# Shaping an antibody Fv against formate dehydrogenase

The target is formate dehydrogenase from Actinomycetota, possibly one domain of it: MITERLVAMANQIALGVPDRRHVSEQVAVHLRSFWAPSMIDELAAYAPAHEGELQPEVLAALAVLRPQEVSHG

The starting Fv, with VH and VL each numbered sequentially: VH: QVQLVQSGAEVKKPGASVKVSCKASGYTDTNLYANWMRQAPGQGLEWMGWIVEIGNTETYADKFQGRVTFTLDTSISTAYMELSRLRSDDTAVYYCARPLDFSGDTVRLAIWGQGTLVTVSS VL: DVVMTQSPLSLPVTLGQPASISCRSSQSLLDSDGDNLLHWYLQKPGQSPQLLIYEASNRFSGVPDRFSGSGSGTDFTLKISRVEAEDVGVYYCMQNYDIPFTFGQGTKLEIK

Co-folded model of the target and the binder:
Amino acid sequence: MITERLVAMANQIALGVPDRRHVSEQVAVHLRSFWAPSMIDELAAYAPAHEGELQPEVLAALAVLRPQEVSHG
Amino acid sequence: QVQLVQSGAEVKKPGASVKVSCKASGYTDTNLYANWMRQAPGQGLEWMGWIVEIGNTETYADKFQGRVTFTLDTSISTAYMELSRLRSDDTAVYYCARPLDFSGDTVRLAIWGQGTLVTVSS
Amino acid sequence: DVVMTQSPLSLPVTLGQPASISCRSSQSLLDSDGDNLLHWYLQKPGQSPQLLIYEASNRFSGVPDRFSGSGSGTDFTLKISRVEAEDVGVYYCMQNYDIPFTFGQGTKLEIK
Repeated sequence: MITERLVAMANQIALGVPDRRHVSEQVAVHLRSFWAPSMIDELAAYAPAHEGELQPEVLAALAVLRPQEVSHG
Repeated sequence: QVQLVQSGAEVKKPGASVKVSCKASGYTDTNLYANWMRQAPGQGLEWMGWIVEIGNTETYADKFQGRVTFTLDTSISTAYMELSRLRSDDTAVYYCARPLDFSGDTVRLAIWGQGTLVTVSS
Repeated sequence: DVVMTQSPLSLPVTLGQPASISCRSSQSLLDSDGDNLLHWYLQKPGQSPQLLIYEASNRFSGVPDRFSGSGSGTDFTLKISRVEAEDVGVYYCMQNYDIPFTFGQGTKLEIK
């Protein structure tokens, strides 16, 4: 899967959620239910350097699905 | 009861297209989605991709990219798979399948349709 | 693509005896949540596949407790404690860790 397609798909999912009060939660449920873990991993690895390309709700969903420990030196 | 009922068997000539339907019933959620697989006679199973109503998104296995199209008709709870430029090695039983629900379990292919035999012969 | 390799491919078994089927993947199927994205299906003669075991070890609803799954990472096993006549068919392992989702070649279980 090309990363550009994953970005586009995730953004389309977020924009398509009817209940605008729970978009990030519903994005997370959708990705967990349909996406292969490798697709989620790829998008989560891409997102930190490219946050402007993703809907805020996608970023929030990824934080839930792939919580990251940030090491500060 | 959750059920997926597919359209009947088809006989096609090489170069034609086929469109298989998969009607869903008995669901408690309103989202329509389907995975598609095929199985050539005497062979194993091969995943072709999926389509999901939310966001109107689809994913195709690379092998089928450019020849297969998935669509949904949500008014009749039906998913479709169309395979074009048919070859004799596309002869197979085609299946739709879906998760039971979205309750947090990651069971992807829990409910299967009965299968649709597509025979491609010259 | 993730390659799924089953053994044996043919499994004749006497009624009431145990059976064991191995499945190996070309890469780890263990996800970041600690779940193994490996599932077992039975395709009885003339039928569509039916889910038996999901995420390596969980029996699907309605599956008899004589079926059990084990393993992690790349090596997985399906066991039947006492084979019954209704267990005849082809068993497939399947991964949904990476697309394309892929199946093993199948293990045909027969009563001898």

None of these antibodies has been made or assayed; every structure and binding effect is a prediction.

## CDR-L1 and the heavy-chain loops

What happens with VL D31R/S32T, two neighboring mutations in CDR-L1? By the model, this mutant is much less likely to bind. In the starting design, VL Asp31 rests against target Pro37, and VL Ser32 hydrogen-bonds to target Arg66. The mutant cannot be placed reliably, so repulsion between the new arginine and target Arg66 is only a guess. The starting design remains the baseline.

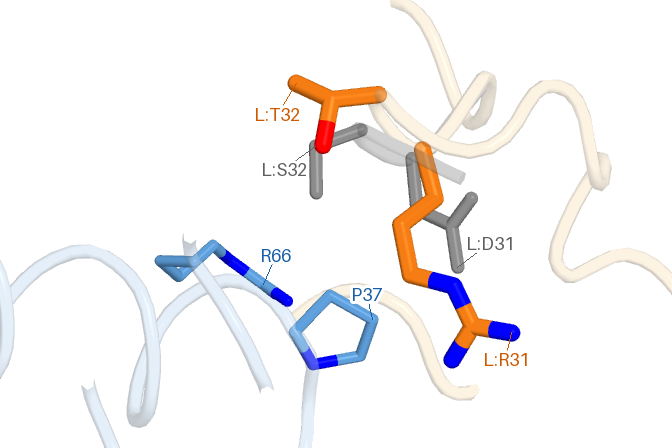
VL D31R/S32T laid onto the earlier pose, with old side chains gray, new ones orange, and target Pro37 and Arg66 blue. Only one of the repeated predictions is pictured each time, with dashes for its possible hydrogen bonds; only those that persist from model to model count as bonds in the text.

How does VH T57L in CDR-H2 fare alongside VL D31S? Predicted binding again becomes far less likely, and the baseline stays. VH Thr57 had fitted against target Met9 and Gln12, but no dependable structure shows what leucine does there. Both mutants so far replace VL Asp31, though neither isolates it.

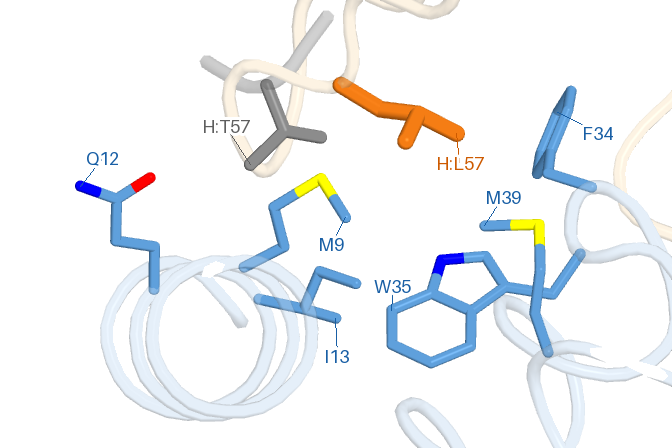
VH T57L near target Met9, Gln12 and Ile13.

What about VH G55H/R108G, in CDR-H2 and CDR-H3? The model finds this pair much less likely to bind, and it is dropped. VH Gly55 had grazed target Gln12, Ile13 and Gly16, while VH Arg108 hydrogen-bonded to the backbone of target Arg32, Ser33 and Trp35. The new pose is uncertain, but histidine may crowd the target helix, and glycine may loosen CDR-H3.

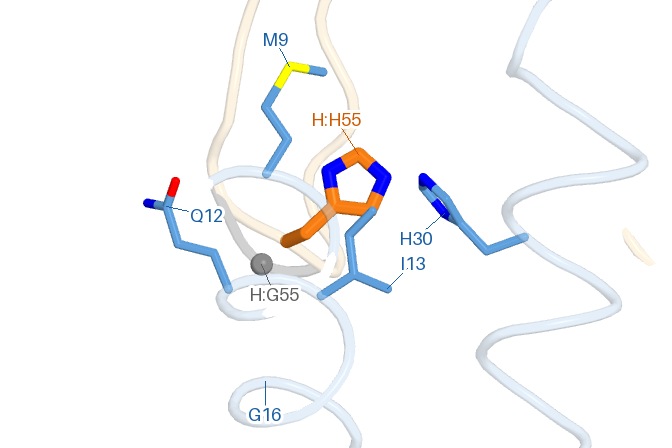
VH G55H laid onto the earlier pose, beside target Gln12, Ile13 and Gly16.

Where does VH E58F in CDR-H2 lead when paired with VL S32R? This mutant is more likely to bind, by the model, and becomes the baseline. VH Glu58 only brushed target Met9, whereas the phenylalanine's backbone hydrogen-bonds to target Arg5. VL Arg32 trades serine's hydrogen bond to target Arg66 for salt bridges with target Asp41 and Glu69. Those acids plausibly offset the like charge of nearby Arg66, though either mutation could supply the gain.

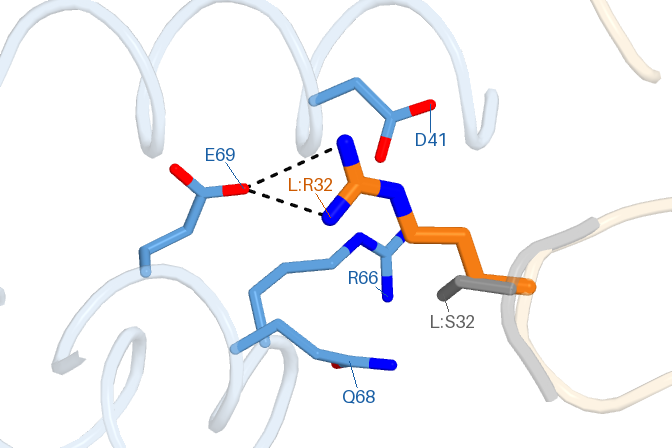
VL S32R among target Asp41, Arg66, Gln68 and Glu69.

## Around target Arg32, Phe34 and Pro37

What does VH N56S/T106W, in CDR-H2 and CDR-H3, do to this baseline? It lowers the predicted chance of binding and is not kept. Serine gives up VH Asn56's faint contact with target Gln12. VH Trp106 lies against target Arg32, which threonine hardly reached, but the backbone hydrogen bond from VH Gly104 to that arginine disappears. The added bulk may cost the loop its fit.

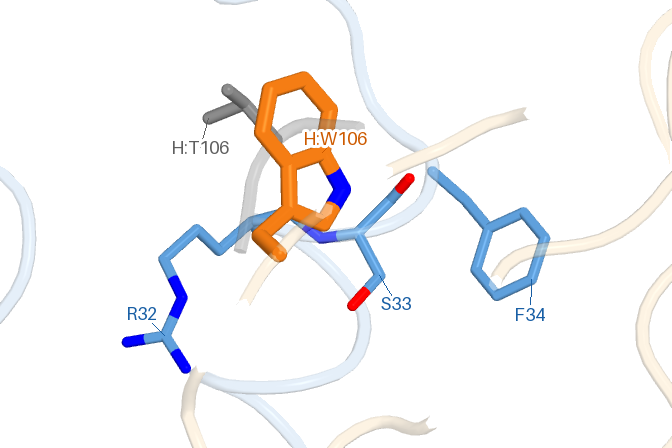
VH T106W with target Arg32, Ser33 and Phe34, the old binder laid onto the new pose.

And if VH R108A accompanies VL R32S? The mutant is modelled as less likely to bind, so the baseline holds. VH Ala108 loses arginine's hydrogen bonds to the target backbone, and VL Ser32 loses the salt bridges to target Asp41 and Glu69. VH Gly55 and Gly104 also lose their backbone bonds to target Gln12 and Arg32. New packing on target His30 and Ser33 apparently does not compensate, and the two mutations' effects cannot be separated.

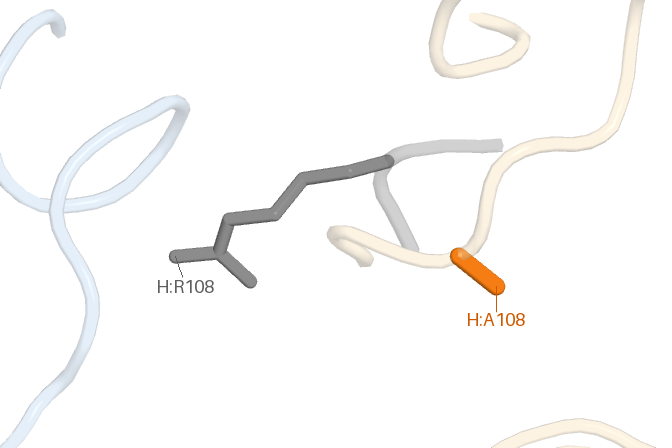
VH R108A, the old binder laid onto the new pose, with no target residue close enough to draw.

What follows from VH Y33N in CDR-H1 with VL L37Y in CDR-L1? Binding becomes more likely in the model, and both mutations join the baseline. VH Asn33 meets target Phe34 as tyrosine did, and VL Tyr37 meets target Pro37 as leucine did, while VL Asp31 slips off that proline. Aromatic rings often stack well on proline, but the contacts alone do not explain the gain.

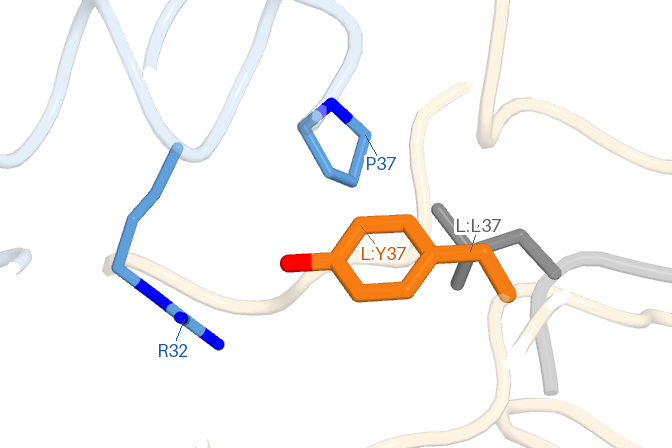
VL L37Y beside target Arg32 and Pro37.

## CDR-H2 and its neighboring loops

How does VH F58I/G104A, in CDR-H2 and CDR-H3, compare? It is less likely to bind, by the model, and is set aside. VH Ile58 loses the backbone bond to target Arg5 and merely skims target Met9. VH Ala104 loses the bond to target Arg32, and VH Gly55 releases target Gln12. Since these are all backbone bonds, the side chains may act by shifting the loops.

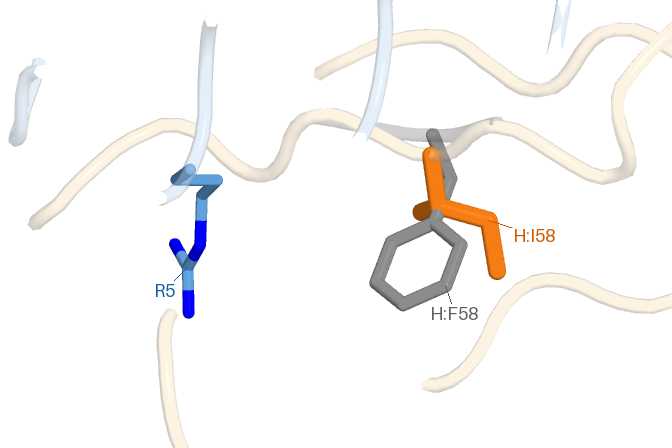
VH F58I near target Arg5.

What is the effect of VH G55M with VL Y97F in CDR-L3? The computed likelihood of binding falls sharply, and neither is kept. VL Phe97 preserves tyrosine's packing on target Pro37 and its backbone bonds to target Ser38. VH Met55 presses against target Gln12 and Gly16 in place of glycine's hydrogen bond, while VH Thr57 leaves target Met9. This points toward the methionine, without proving it responsible.

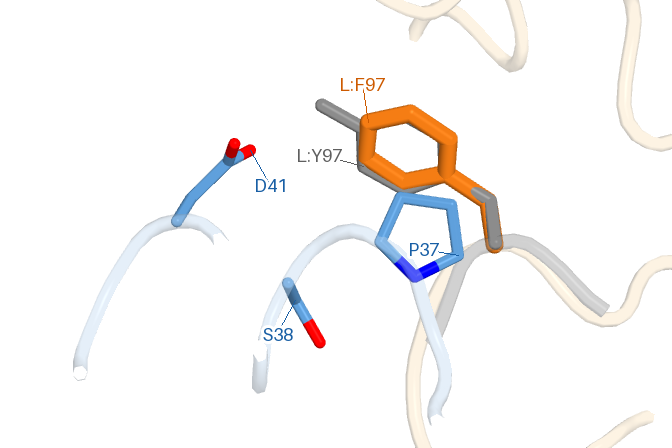
VL Y97F with target Pro37, Ser38 and Asp41.

What if the pair is instead VH G55N and, in CDR-L3, VL N96F? This too is far less likely to bind in the model, leaving the baseline unchanged. VL Asn96 had sat at the fringe of target Ala36 and Pro37, and the mutant has no trustworthy pose. Histidine, methionine and asparagine at VH 55 have all accompanied large losses, suggesting that the loop needs glycine's small size or backbone freedom.

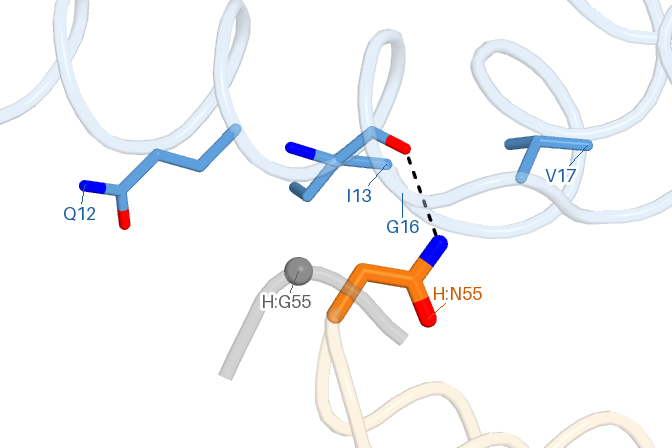
VH G55N near target Gln12, Ile13, Gly16 and Val17.

## CDR-H3 and the light-chain loops

How does the model judge VH F58T/R108P? It rates the mutant less likely to bind, so the baseline stands. VH Thr58 keeps the backbone bond to target Arg5, which evidently needs no aromatic ring. VH Pro108 has none of arginine's contacts, and VH Ile54 and Gly55 let go of target Val17 and Gln12. Despite some new packing elsewhere, proline's rigid backbone may disturb how the loops settle.

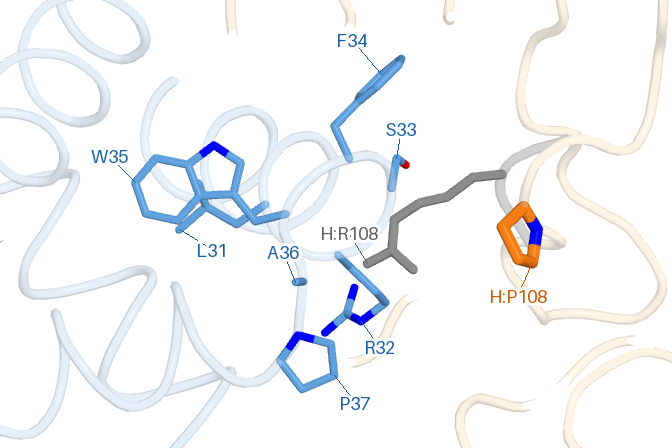
VH R108P beside the target stretch from Leu31 to Pro37.

What comes of changing two aspartates, with VH D105L in CDR-H3 and VL D35E in CDR-L1? The mutant is predicted to be about as likely to bind as the baseline, which is retained. Both aspartates lay at the edge of target Arg32's reach, and neither replacement makes a lasting contact. Little seems to depend on them in this pose.

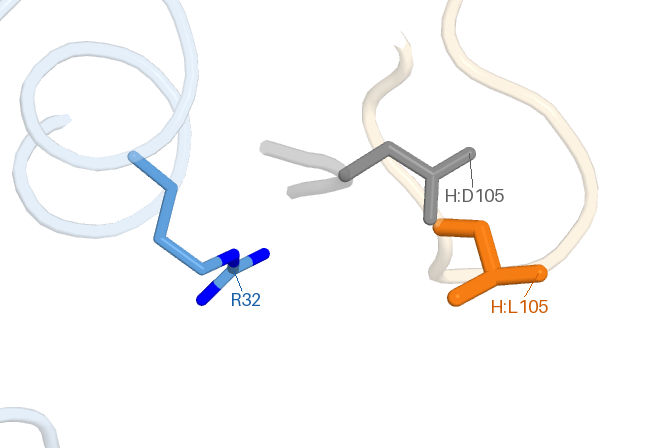
VH D105L near target Arg32.

What about VH G104K/R108V, both within CDR-H3? Binding is much less likely by the model, and the pair is discarded. Neither new residue holds the target, so the hydrogen bonds these positions made to target Arg32, Ser33 and Trp35 vanish. Lysine may suit this spot poorly, as it restricts a glycine backbone and brings positive charge toward target Arg32.

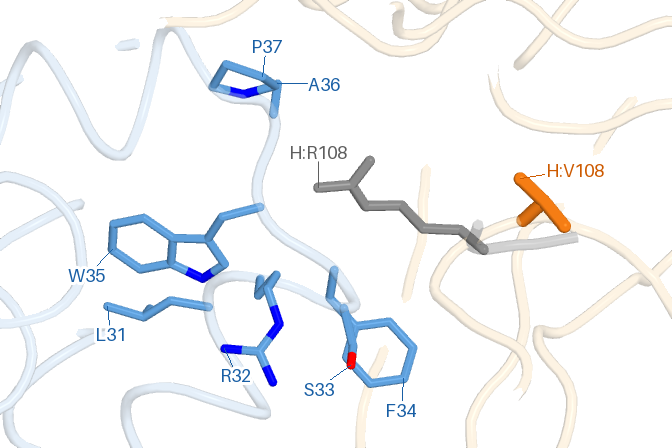
VH R108V with target Arg32, Ser33, Phe34 and Trp35.

How does VL Y97I/F101V, within CDR-L3, turn out? The modelled chance of binding drops, and the baseline is kept. VL Ile97 maintains the contacts with target Pro37 and Ser38, but VL Val101 loses phenylalanine's light touch on target Phe34 and Ala36. Smaller side chains may fill this region less well, although so modest a contact change leaves the cause unclear.

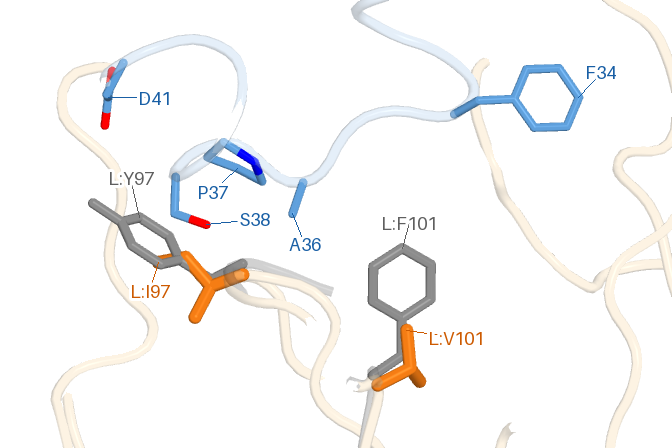
VL Y97I/F101V with target Phe34, Ala36, Pro37 and Ser38.

What happens when VH R108A is paired with VL R32K? The model makes this mutant more likely to bind, and it becomes the baseline. VH Ala108 again gives up arginine's hydrogen bonds, but this time VH Gly55 and Gly104 keep theirs. VL Lys32 retains the salt bridge to target Asp41, and VL Asp31 returns to target Pro37. VH Arg108 therefore appears dispensable. The earlier loss with alanine may have come from removing the charge at VL 32, though the baselines differ.

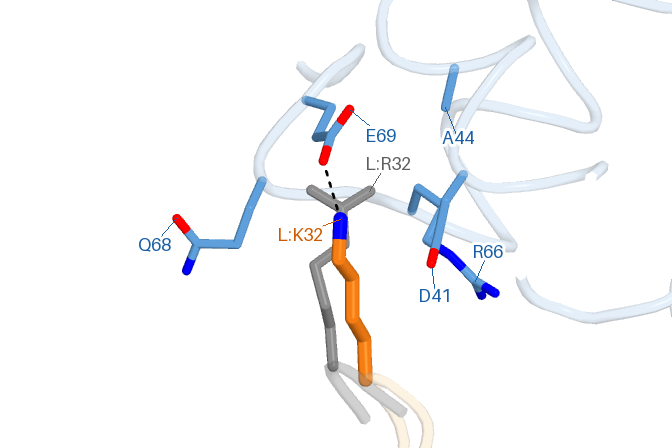
VL R32K among target Asp41, Arg66 and Glu69.

And VH S103T in CDR-H3 with VL F101Y in CDR-L3? This mutant is more likely to bind, by the model, and both mutations are carried forward. VH Thr103 grazes target Ser33 as well as Val29, which serine already brushed. VL Tyr101 settles against target Ala36, where phenylalanine made only glancing contact, while VH Trp50 loses a hydrogen bond to the backbone of target Phe34. Closer packing may explain the gain, but neither mutation is tested alone.

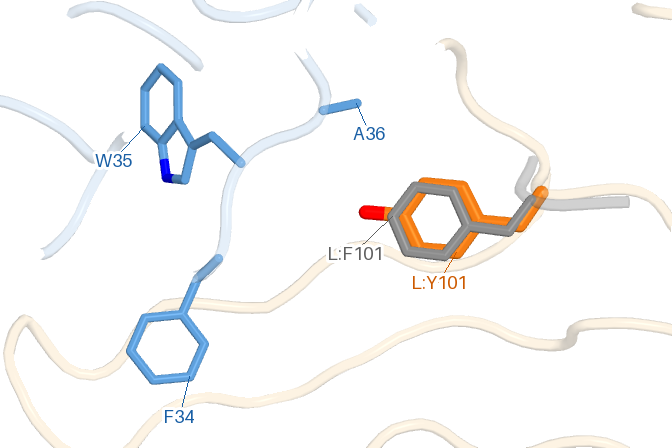
VL F101Y beside target Phe34, Trp35 and Ala36.

## The whole interface

The best design carries VH Y33N/E58F/S103T/R108A and VL S32K/L37Y/F101Y. It is predicted to be far more likely to bind than the starting Fv, and its interface is modelled with confidence.

Its sequence is: VH: QVQLVQSGAEVKKPGASVKVSCKASGYTDTNLNANWMRQAPGQGLEWMGWIVEIGNTFTYADKFQGRVTFTLDTSISTAYMELSRLRSDDTAVYYCARPLDFTGDTVALAIWGQGTLVTVSS VL: DVVMTQSPLSLPVTLGQPASISCRSSQSLLDKDGDNYLHWYLQKPGQSPQLLIYEASNRFSGVPDRFSGSGSGTDFTLKISRVEAEDVGVYYCMQNYDIPYTFGQGTKLEIK

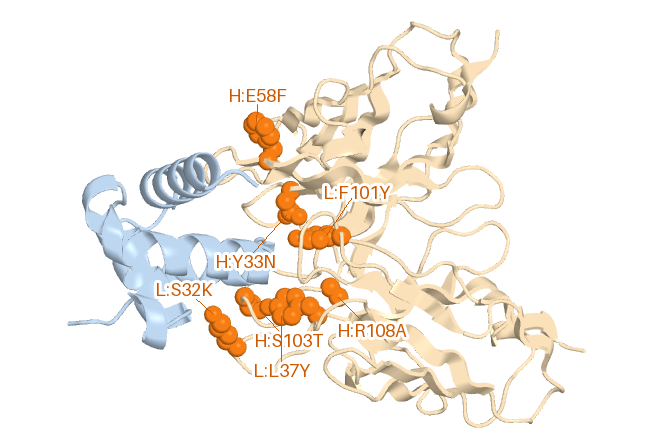
The final complex, with the target pale blue, the binder pale orange, and side chains that differ from the start as orange spheres.

The predictions favor a binder that covers the target from Phe34 to Met39 with largely aromatic and aliphatic side chains. VH Val52, Phe102 and the polar Asn33 surround target Phe34, and VH Trp50 covers target Trp35 and Met39. VL Tyr37 and Tyr97 meet target Pro37, VL Tyr101 meets target Ala36, and VL Ile99 meets target Met1 and Met39. VL Asp98 and the backbone of VL Tyr97 hydrogen-bond to target Ser38.

Around this core, the model favors lysine or arginine at VL 32, facing target Asp41 and Glu69. In the final structure, VL Asp33 and Asp35 also pair with target Arg32, and VH Phe58 holds target Arg5 through both packing and its backbone. Glycine is favored at VH 55 and 104, whose backbones bond to target Gln12 and Arg32, while alanine can suffice at VH 108.

The predictions discourage adding side chains at those glycines, replacing VL Asp31, removing the charge at VL 32, or stripping the CDR-L3 aromatic rings. Because every mutant changes two positions, each of these preferences remains an inference.